# Mutating a minibinder against a Parvularcula Hpt domain

A histidine exposed on a helix is the hallmark of Hpt domains, which use it to relay phosphoryl groups in signalling. Such a histidine lay within the mostly helical site studied here, on an Hpt domain-containing protein from Parvularcula.

Target sequence (possibly one domain of the protein): MGQIIDDEQITMLVQGAGVEAVIPILEAYWESNDELTAALEKGISAESPTDIAATAHGLKGSSANLGAMLVADRAKEIELAAKSGDLNMVRELFQKLPKDIAETRTAFDAIIESAAA

Starting binder, 93 residues: PSEEEKERLAERLREKVLFVFRQLADRALEFLPEDPDVSESTIEEFAADFAELAAEVREEEPESEADFRAILKRILKRFFRRFADAFARRRRA

Folding the sequences together gives this model.
Amino acid sequence: MGQIIDDEQITMLVQGAGVEAVIPILEAYWESNDELTAALEKGISAESPTDIAATAHGLKGSSANLGAMLVADRAKEIELAAKSGDLNMVRELFQKLPKDIAETRTAFDAIIESAAA
Amino acid sequence: PSEEEKERLAERLREKVLFVFRQLADRALEFLPEDPDVSESTIEEFAADFAELAAEVREEEPESEADFRAILKRILKRFFRRFADAFARRRRA
């Protein structure tokens, strides 16, 4: 049972660089997230556990860096399922990822709105 | 604005970008060495990429908040791509 966001990193970034810096940080993260999610879908379509695990590992790391823990936790589950060769589990977990991302966007937006007030 | 005022603005904006990089790099340095799939050479490459990005920031002459946002977004896209790649690399025999 994970948290959606660990807000420590974003809070420190707002305090040190201002909320105006956090917007482009999140934009860059979402672009990276889109690229990794597309690569993950490609690995799933190719039925390549190696490509799936490597991509999921990258998504886990970049998400954890910003405190996007819901996405990081899902990526970890996908990585572990791929390493065990369980592609049905990978597909099942991947179908949940869009909702995890949407919830994470909402959580980050709330932090920005609160800091901008 | 005077040339001194322009330089003070540019320096403030550069320092904000560098602060962001240091903060993200510090968190990455907490994760990368603890990951069994990330090699020491990958960590060294990441540190070199960060140093290169920091040098690029020092050469920027931002004149506005719009310049700051554009520079930050460009540099951060490279940072996140490189950071994800560091995690995606598999250890090789």
């Amino acid at each position: 049972m994970g948290q959606i966001i660990d807000d420590e990193q974003i809070t420190m970034l707002v305090q040190g660089a201002g909320v105006e810096a956090v917007i482009p940080i999140l934009e860059a993260y979402w672009e990276s997230n889109d690229e990794l999610t597309a690569a993950l879908e490609k690995g799933i379509s190719a039925e390549s556990p190696t490509d799936i695990a490597a991509t999921a590992h990258g998504l886990k790391g970049s998400s954890a860096n910003l405190g996007a823990m819901l996405v990081a936790d899902r990526a970890k589950e996908i990585e572990l399922a791929a390493k065990s060769g369980d592609l049905n589990m990978v597909r099942e977990l991947f179908q949940k990822l869009p909702k995890d991302i949407a919830e994470t966007r909402t959580a980050f937006d709330a932090i920005i709105e609160s800091a901008a007030a | 604005p005077s040339e001194e005022e322009k330089e003070r603005l540019a320096e403030r904006l550069r320092e904000k970008v560098l602060f962001v990089f240091r903060q993200l790099a510090d968190r990455a340095l907490e994760f990368l060495p603890e990951d069994p799939d990330v090699s020491e050479s990958t960590i060294e490459e990441f540190a070199a990429d960060f140093a290169e990005l920091a040098a690029e920031v020092r050469e920027e002459e931002p004149e506005s908040e719009a310049d700051f946002r554009a520079i930050l977004k460009r540099i951060l896209k490279r940072f996140f791509r490189r950071f994800a790649d560091a995690f995606a690399r598999r250890r090789r025999a």

The starting binder, which served as the first baseline, met the target mainly through its first and third helices. Nothing was measured in a laboratory: every structure and every effect came from computational prediction.

## Mutant 1

Changing the binder's phenylalanine 87 to leucine was predicted to be beneficial. From helix 3, Phe87 had rested against the target's His57 and Gly61 and made a backbone hydrogen bond to His57. Leucine lost that bond in this model but touched both residues and Gly58 too. Glycines leave shallow patches on a helix, which the smaller, branched side chain may have fitted better. This mutant became the baseline.

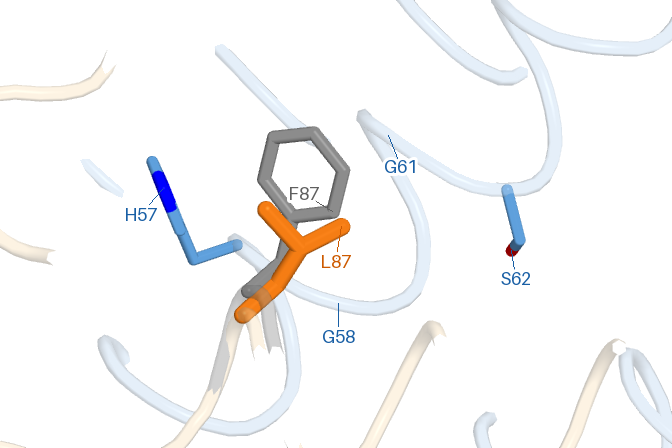
Phenylalanine 87 (gray) to leucine (orange), with the target's His57, Gly58, Gly61 and Ser62 in blue. Dashes in these pictures mark polar contacts in a single prediction; the text goes by what most predictions agree on, which may be fewer bonds.

## Mutant 2

The predicted effect of arginine 92 to tyrosine was neutral. Neither side chain, near the end of the binder, made lasting contact with the target, so the chemistry here probably mattered little. Arg92 stayed.

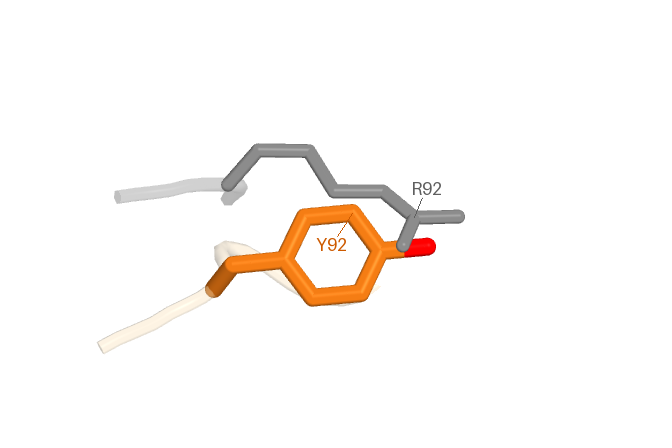
Arginine 92 to tyrosine, with no target residue near enough to be drawn.

## Mutant 3

Glutamate 65 to tyrosine, in helix 3, was expected to leave binding about the same. Glu65 had sat near the target's Glu20, a pairing of like charges, and tyrosine lay against that residue instead. Elsewhere, the binder's Phe19 lost the target's Ala17. Removing the apparent repulsion brought no net gain, and the mutation was dropped.

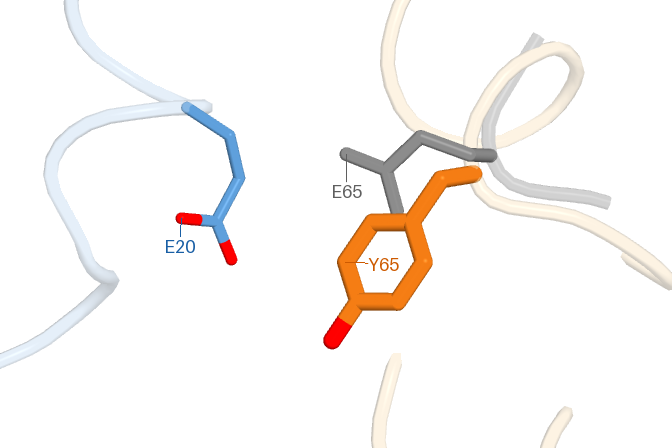
Glutamate 65 to tyrosine, beside the target's Glu20.

## Mutant 4

With glutamine 23 to aspartate, arginine 69 to leucine and lysine 73 to tryptophan, the binder was far less likely to bind, by the model. Gln23, in helix 1, had hydrogen-bonded to the target's Gln9 and touched Leu13. In helix 3, Arg69 had met the target's Pro24, and Lys73 had formed salt bridges with Glu27 and Glu31.

The mutant could not be placed reliably, so its contacts were unknown. Losing positive charge beside an acidic patch was one plausible cause. The baseline stood.

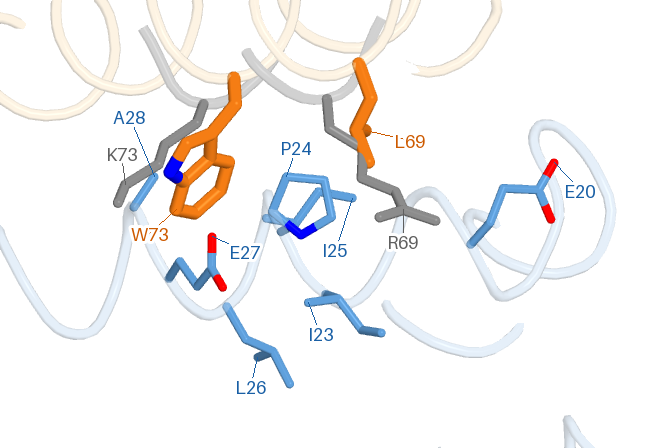
Lysine 73 to tryptophan and arginine 69 to leucine, overlaid on the earlier pose near the target's Glu20, Pro24 and Glu27.

## Mutant 5

Lysine 73 to arginine, lysine 77 to leucine and phenylalanine 80 to tryptophan were together predicted to destabilize the complex greatly. The helix 3 lysines had paired with the target's Glu31, Lys73 also with Glu27, while Phe80 had lain against Ala28, Tyr29 and Ser32. No trustworthy arrangement emerged for the mutant. Leucine cannot form a salt bridge and tryptophan may have been too bulky, but the effects could not be separated. None was kept.

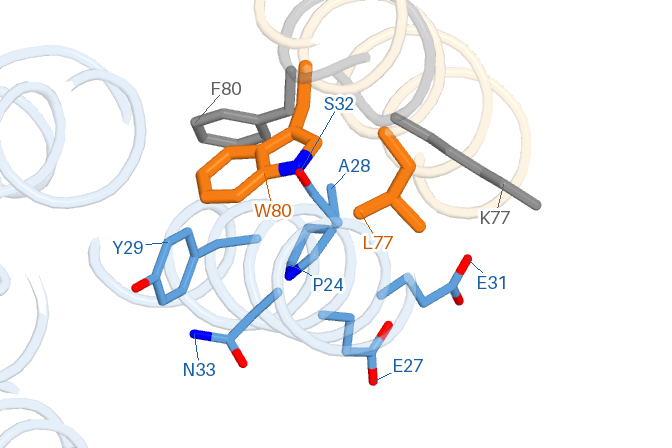
Phenylalanine 80 to tryptophan and lysine 77 to leucine, overlaid on the earlier pose near the target's Ala28, Tyr29, Glu31 and Ser32.

## Mutant 6

Arginine 91 to phenylalanine was predicted to be neutral. Arg91, in the binder's tail, had held no persistent contact, whereas the ring reached the target's Ala53, Ala54, His57 and Lys83. Meanwhile the binder's Lys16 lost its hydrogen bond to the target's Ala17, and Lys73 its salt bridge to Glu27. Gains and losses may have cancelled, and Arg91 was retained.

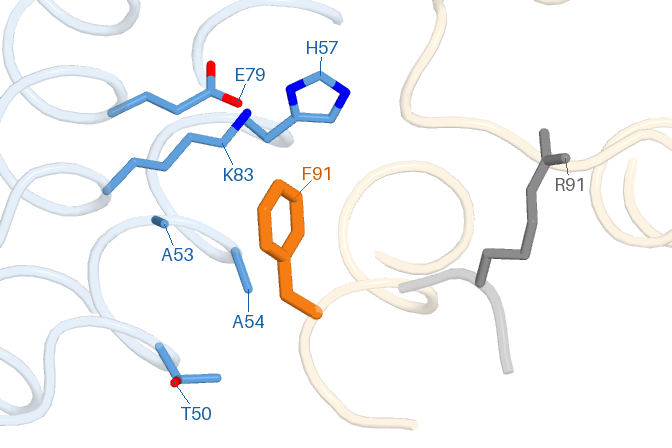
Arginine 91 to phenylalanine, with the old binder overlaid on the new pose near the target's Ala53, Ala54, His57 and Lys83.

## Mutant 7

Glutamate 65 to arginine made a binder expected to be neither stronger nor weaker. The reversed charge might have attracted the target's Glu20, but arginine never settled against it, and the binder's Lys16 and Phe19 lost contacts with the target's Ala17. Glu65 remained.

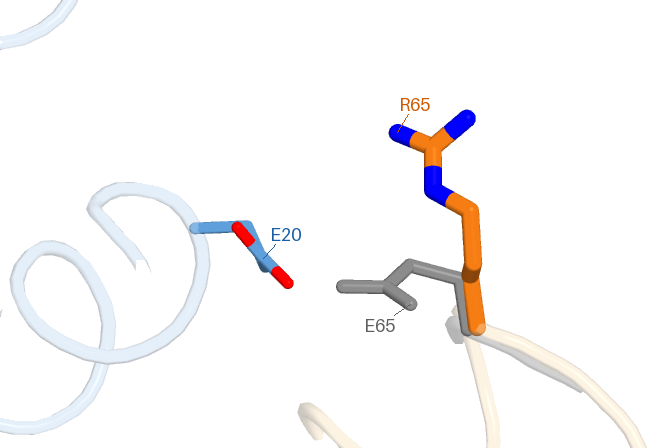
Glutamate 65 to arginine, near the target's Glu20.

## Mutant 8

For aspartate 37 to glutamate, arginine 69 to tryptophan and arginine 90 to valine, the predicted effect was negative. In its loop, Glu37 kept aspartate's salt bridge to the target's Lys83 and its closeness to Glu79. Valine removed the like-charge approach of Arg90 to that same lysine. Trp69 met the target's Glu20 and Ala21 instead of Pro24, while the binder's Phe68 lost Ala21. The large ring may have displaced its neighbour, though that was not tested alone. The baseline was unchanged.

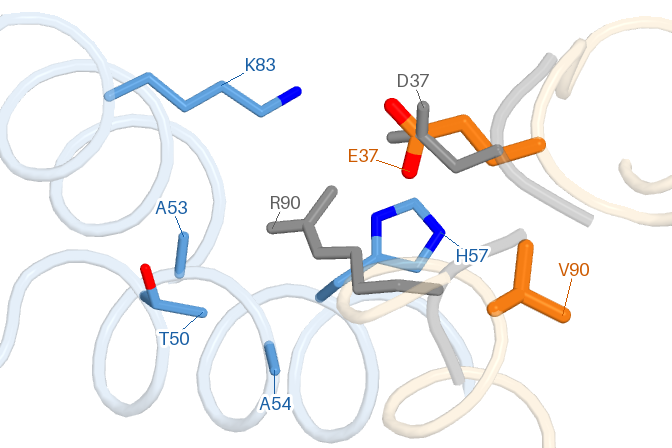
Arginine 90 to valine and aspartate 37 to glutamate, near the target's Ala54, His57 and Lys83.

## Mutant 9

Phenylalanine 83 to histidine, leucine 87 to glutamine and arginine 90 to tyrosine gave what was expected to be a weaker binder. In helix 3, Phe83 had covered the target's Gly61, Ser62 and Asn65, but histidine reached only Gly61. Gln87 hydrogen-bonded to the target's His57 and lost Gly61, and Tyr90 leaned on His57. These new contacts apparently could not make up for poorer nonpolar cover of the glycine patch. The mutant was discarded.

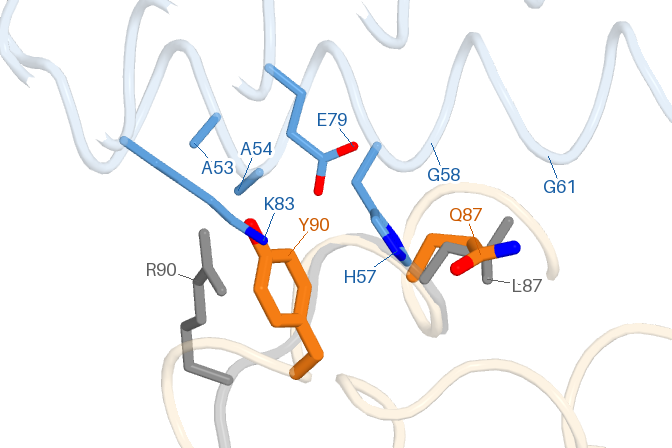
Leucine 87 to glutamine and arginine 90 to tyrosine, around the target's His57, Gly58 and Gly61.

## Mutant 10

Lysine 73 to arginine, arginine 81 to asparagine and alanine 84 to histidine, all in helix 3, were predicted to be deleterious. Arg73 kept the salt bridge to the target's Glu31 but not to Glu27. Short, uncharged Asn81 gave up the bridge to the target's Glu35, although the binder's Lys77 picked one up. His84 touched the target's Leu36 and Gly58, as alanine had. Poorer charge pairing or crowding could have been responsible, and all three were rejected.

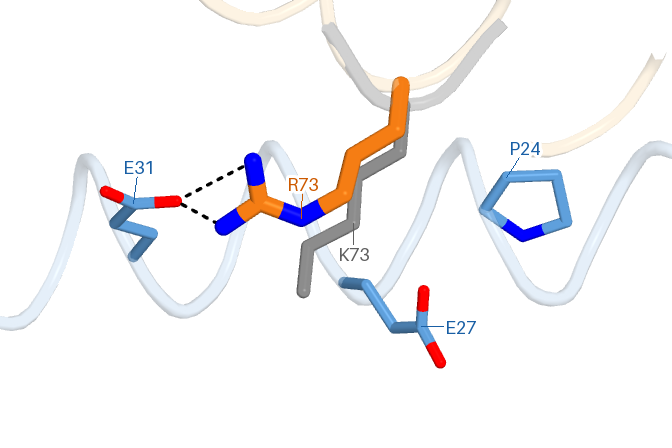
Lysine 73 to arginine, with the target's Pro24, Glu27 and Glu31.

## Mutant 11

By the model, glutamine 23 to valine, phenylalanine 31 to aspartate and glutamate 65 to histidine left the binder about as likely to bind. Val23 traded the hydrogen bond to the target's Gln9 for nonpolar contact with Met12, keeping Leu13. Phe31, in helix 1, had only grazed the target's Gly61 and Asn65, and aspartate held no contact. His65 hydrogen-bonded to the target's Glu20. These positions seemed tolerant, unless opposing effects cancelled. The baseline stayed.

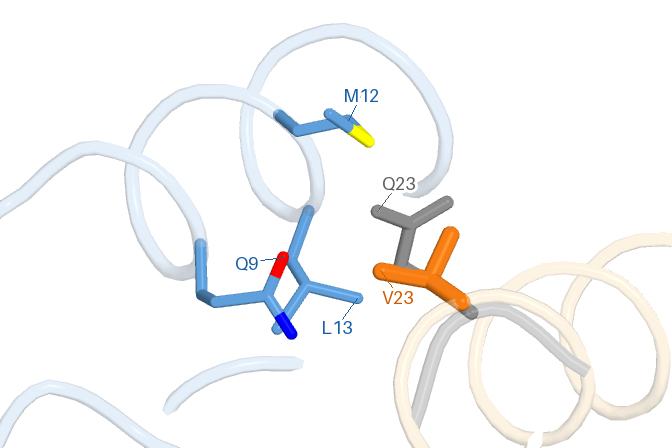
Glutamine 23 to valine, beside the target's Gln9, Met12 and Leu13.

## Mutant 12

Alanine 88 to glycine had no appreciable predicted effect. Removing the methyl group, late in helix 3, left only a faint contact with the target's Ala54, suggesting that this contact contributed little. Ala88 was kept.

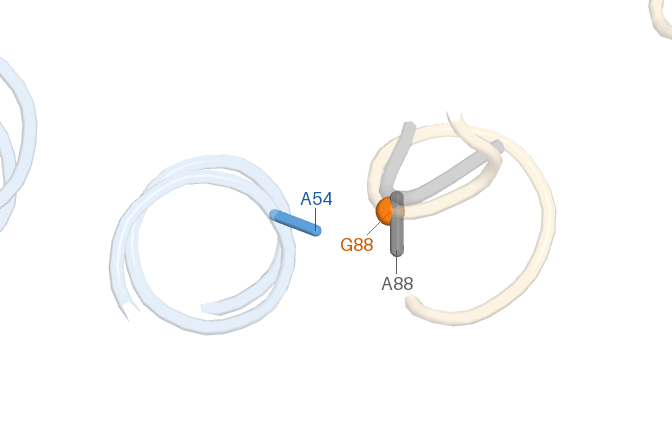
Alanine 88 to glycine, opposite the target's Ala54.

## Mutant 13

Lysine 16 to tyrosine was predicted to be strongly deleterious. From helix 1, Lys16 had touched the target's Ala17, hydrogen-bonded to its backbone and formed a salt bridge with Glu20. Tyrosine held none of these, and the binder's Val20 and Leu24 lost the target's Leu13 and Gln9, respectively.

Neutral mutants had also lost the hydrogen bond, so its loss alone was an unlikely explanation. More probably, the long, flexible, charged side chain as a whole helped seat helix 1. Lys16 stayed.

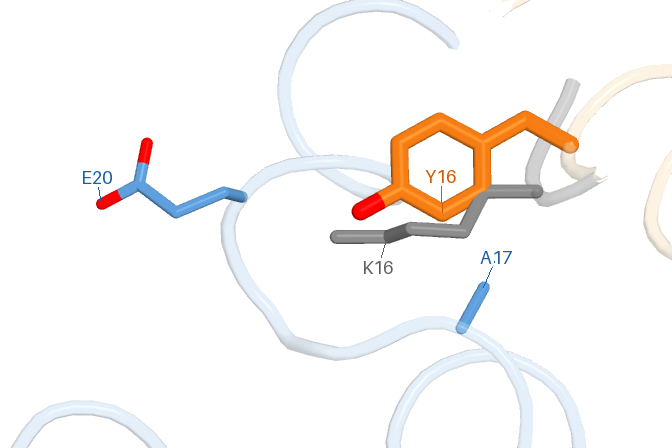
Lysine 16 to tyrosine, near the target's Ala17 and Glu20.

## Mutant 14

Phenylalanine 19 to tryptophan, phenylalanine 68 to serine and leucine 76 to methionine were together predicted to stabilize the complex. In helix 1, Trp19 kept the target's Leu13, Gly16 and Ala17 and extended to Met12. In helix 3, Ser68 gave up the target's Ala21, which the binder's Lys16 now reached, and Met76 touched Ile25 as leucine had. The broader ring plausibly suited a flat, nonpolar surface, but no mutation could be credited alone. All three entered the new baseline.

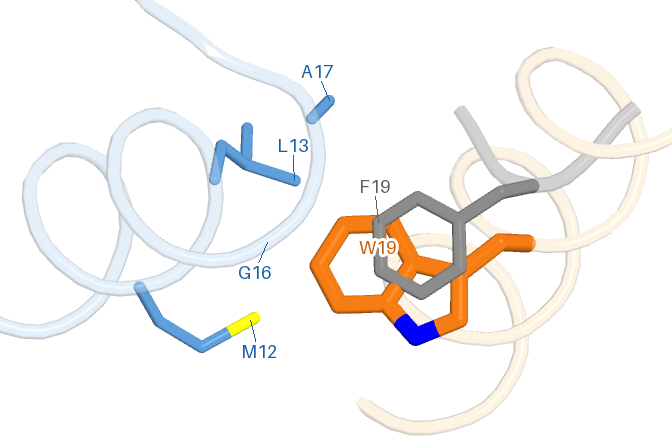
Phenylalanine 19 to tryptophan, against the target's Met12, Leu13, Gly16 and Ala17.

## Mutant 15

Alanine 28 to lysine, leucine 72 to phenylalanine and phenylalanine 80 to tryptophan produced what was expected to be a much weaker binder. Lys28, in helix 1, only brushed the target's Asn65, like alanine. Phe72 kept leucine's contacts with the target's Ala21, Pro24 and Ile25. Trp80 retained the target's Ile25, Ala28, Tyr29 and Leu66, adding Ser62 and a hydrogen bond to the Ile25 backbone.

These contacts did not explain the decline. Larger residues may have strained the fit, since the binder's Lys16, Gln23 and Leu24 each lost a contact. The baseline held.

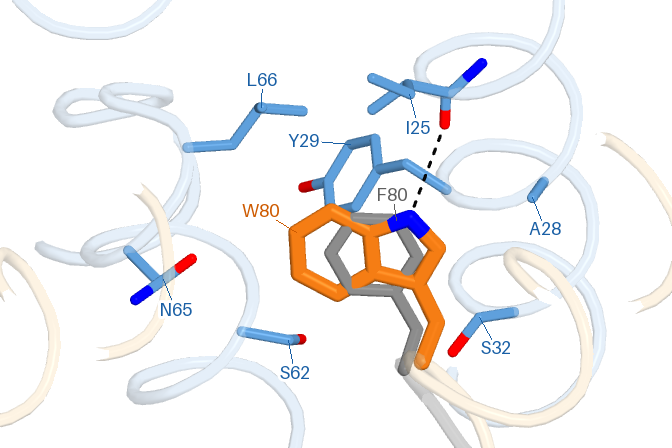
Phenylalanine 80 to tryptophan, among the target's Ile25, Ala28, Tyr29, Ser62 and Leu66.

## Mutant 16

The predicted effect of aspartate 35 to leucine, leucine 87 to asparagine and arginine 90 to leucine was strongly negative. From its loop, Asp35 had hydrogen-bonded to the target's His57 and formed a salt bridge with Lys60, and leucine could do neither. Asn87 still touched His57 but lost Gly61 and a backbone hydrogen bond to His57 that Leu87 made in this baseline. Position 90 stayed clear of the target. Putting a nonpolar residue at a polar spot, and the reverse, probably did the damage. None was adopted.

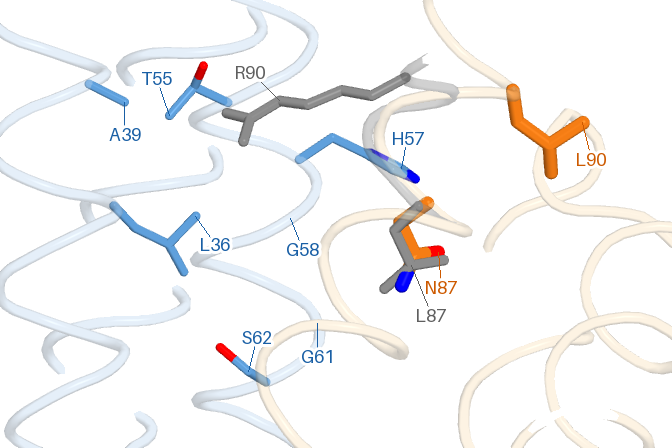
Leucine 87 to asparagine and arginine 90 to leucine, near the target's His57, Gly58 and Gly61.

## The final design and what the target favors

The best design was mutant 14, carrying Trp19, Ser68, Met76 and Leu87. It was expected to be a far stronger binder than the start, and its interface was modelled with confidence.

Final sequence: PSEEEKERLAERLREKVLWVFRQLADRALEFLPEDPDVSESTIEEFAADFAELAAEVREEEPESEADSRAILKRIMKRFFRRFADALARRRRA

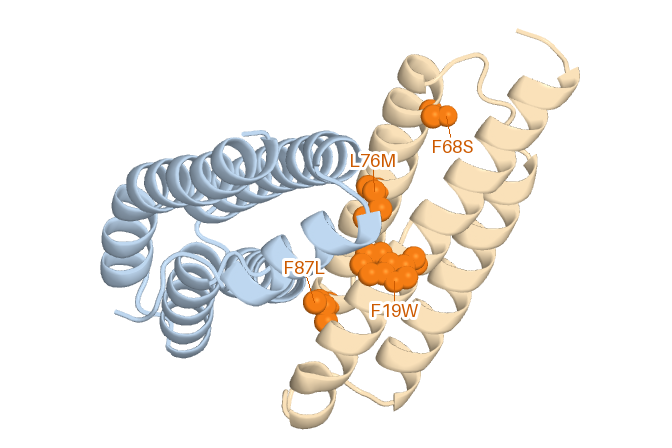
The final complex, with the target pale blue, the binder pale orange and the side chains that differ from the start as orange spheres.

The predictions favored nonpolar cover for the target's shallow helical surfaces. The binder's Leu87 and Phe83 lay over the target's His57 to Asn65 stretch, Trp19 over Met12 to Ala17, and Leu72, Met76 and Phe80 around Ile25. Polar residues framed this core: the binder's Lys16 by the target's Ala17, Asp35 by His57 and Lys60, and Lys73, Lys77 and Arg81 along Glu27, Glu31 and Glu35. The binder's Arg27, never mutated, bonded to the target's backbone at Ala64 and Asn65.

The predictions disfavored tyrosine at binder position 16. They also disfavored combinations that included polar residues at 83 or 87, tryptophan at 80, leucine at 35 or lost positive charge on helix 3, although those mutations were never isolated. Changes at 65, 88, 91 and 92 made little predicted difference. Overall, the model favored matching shape and charge in the core over simply adding contacts.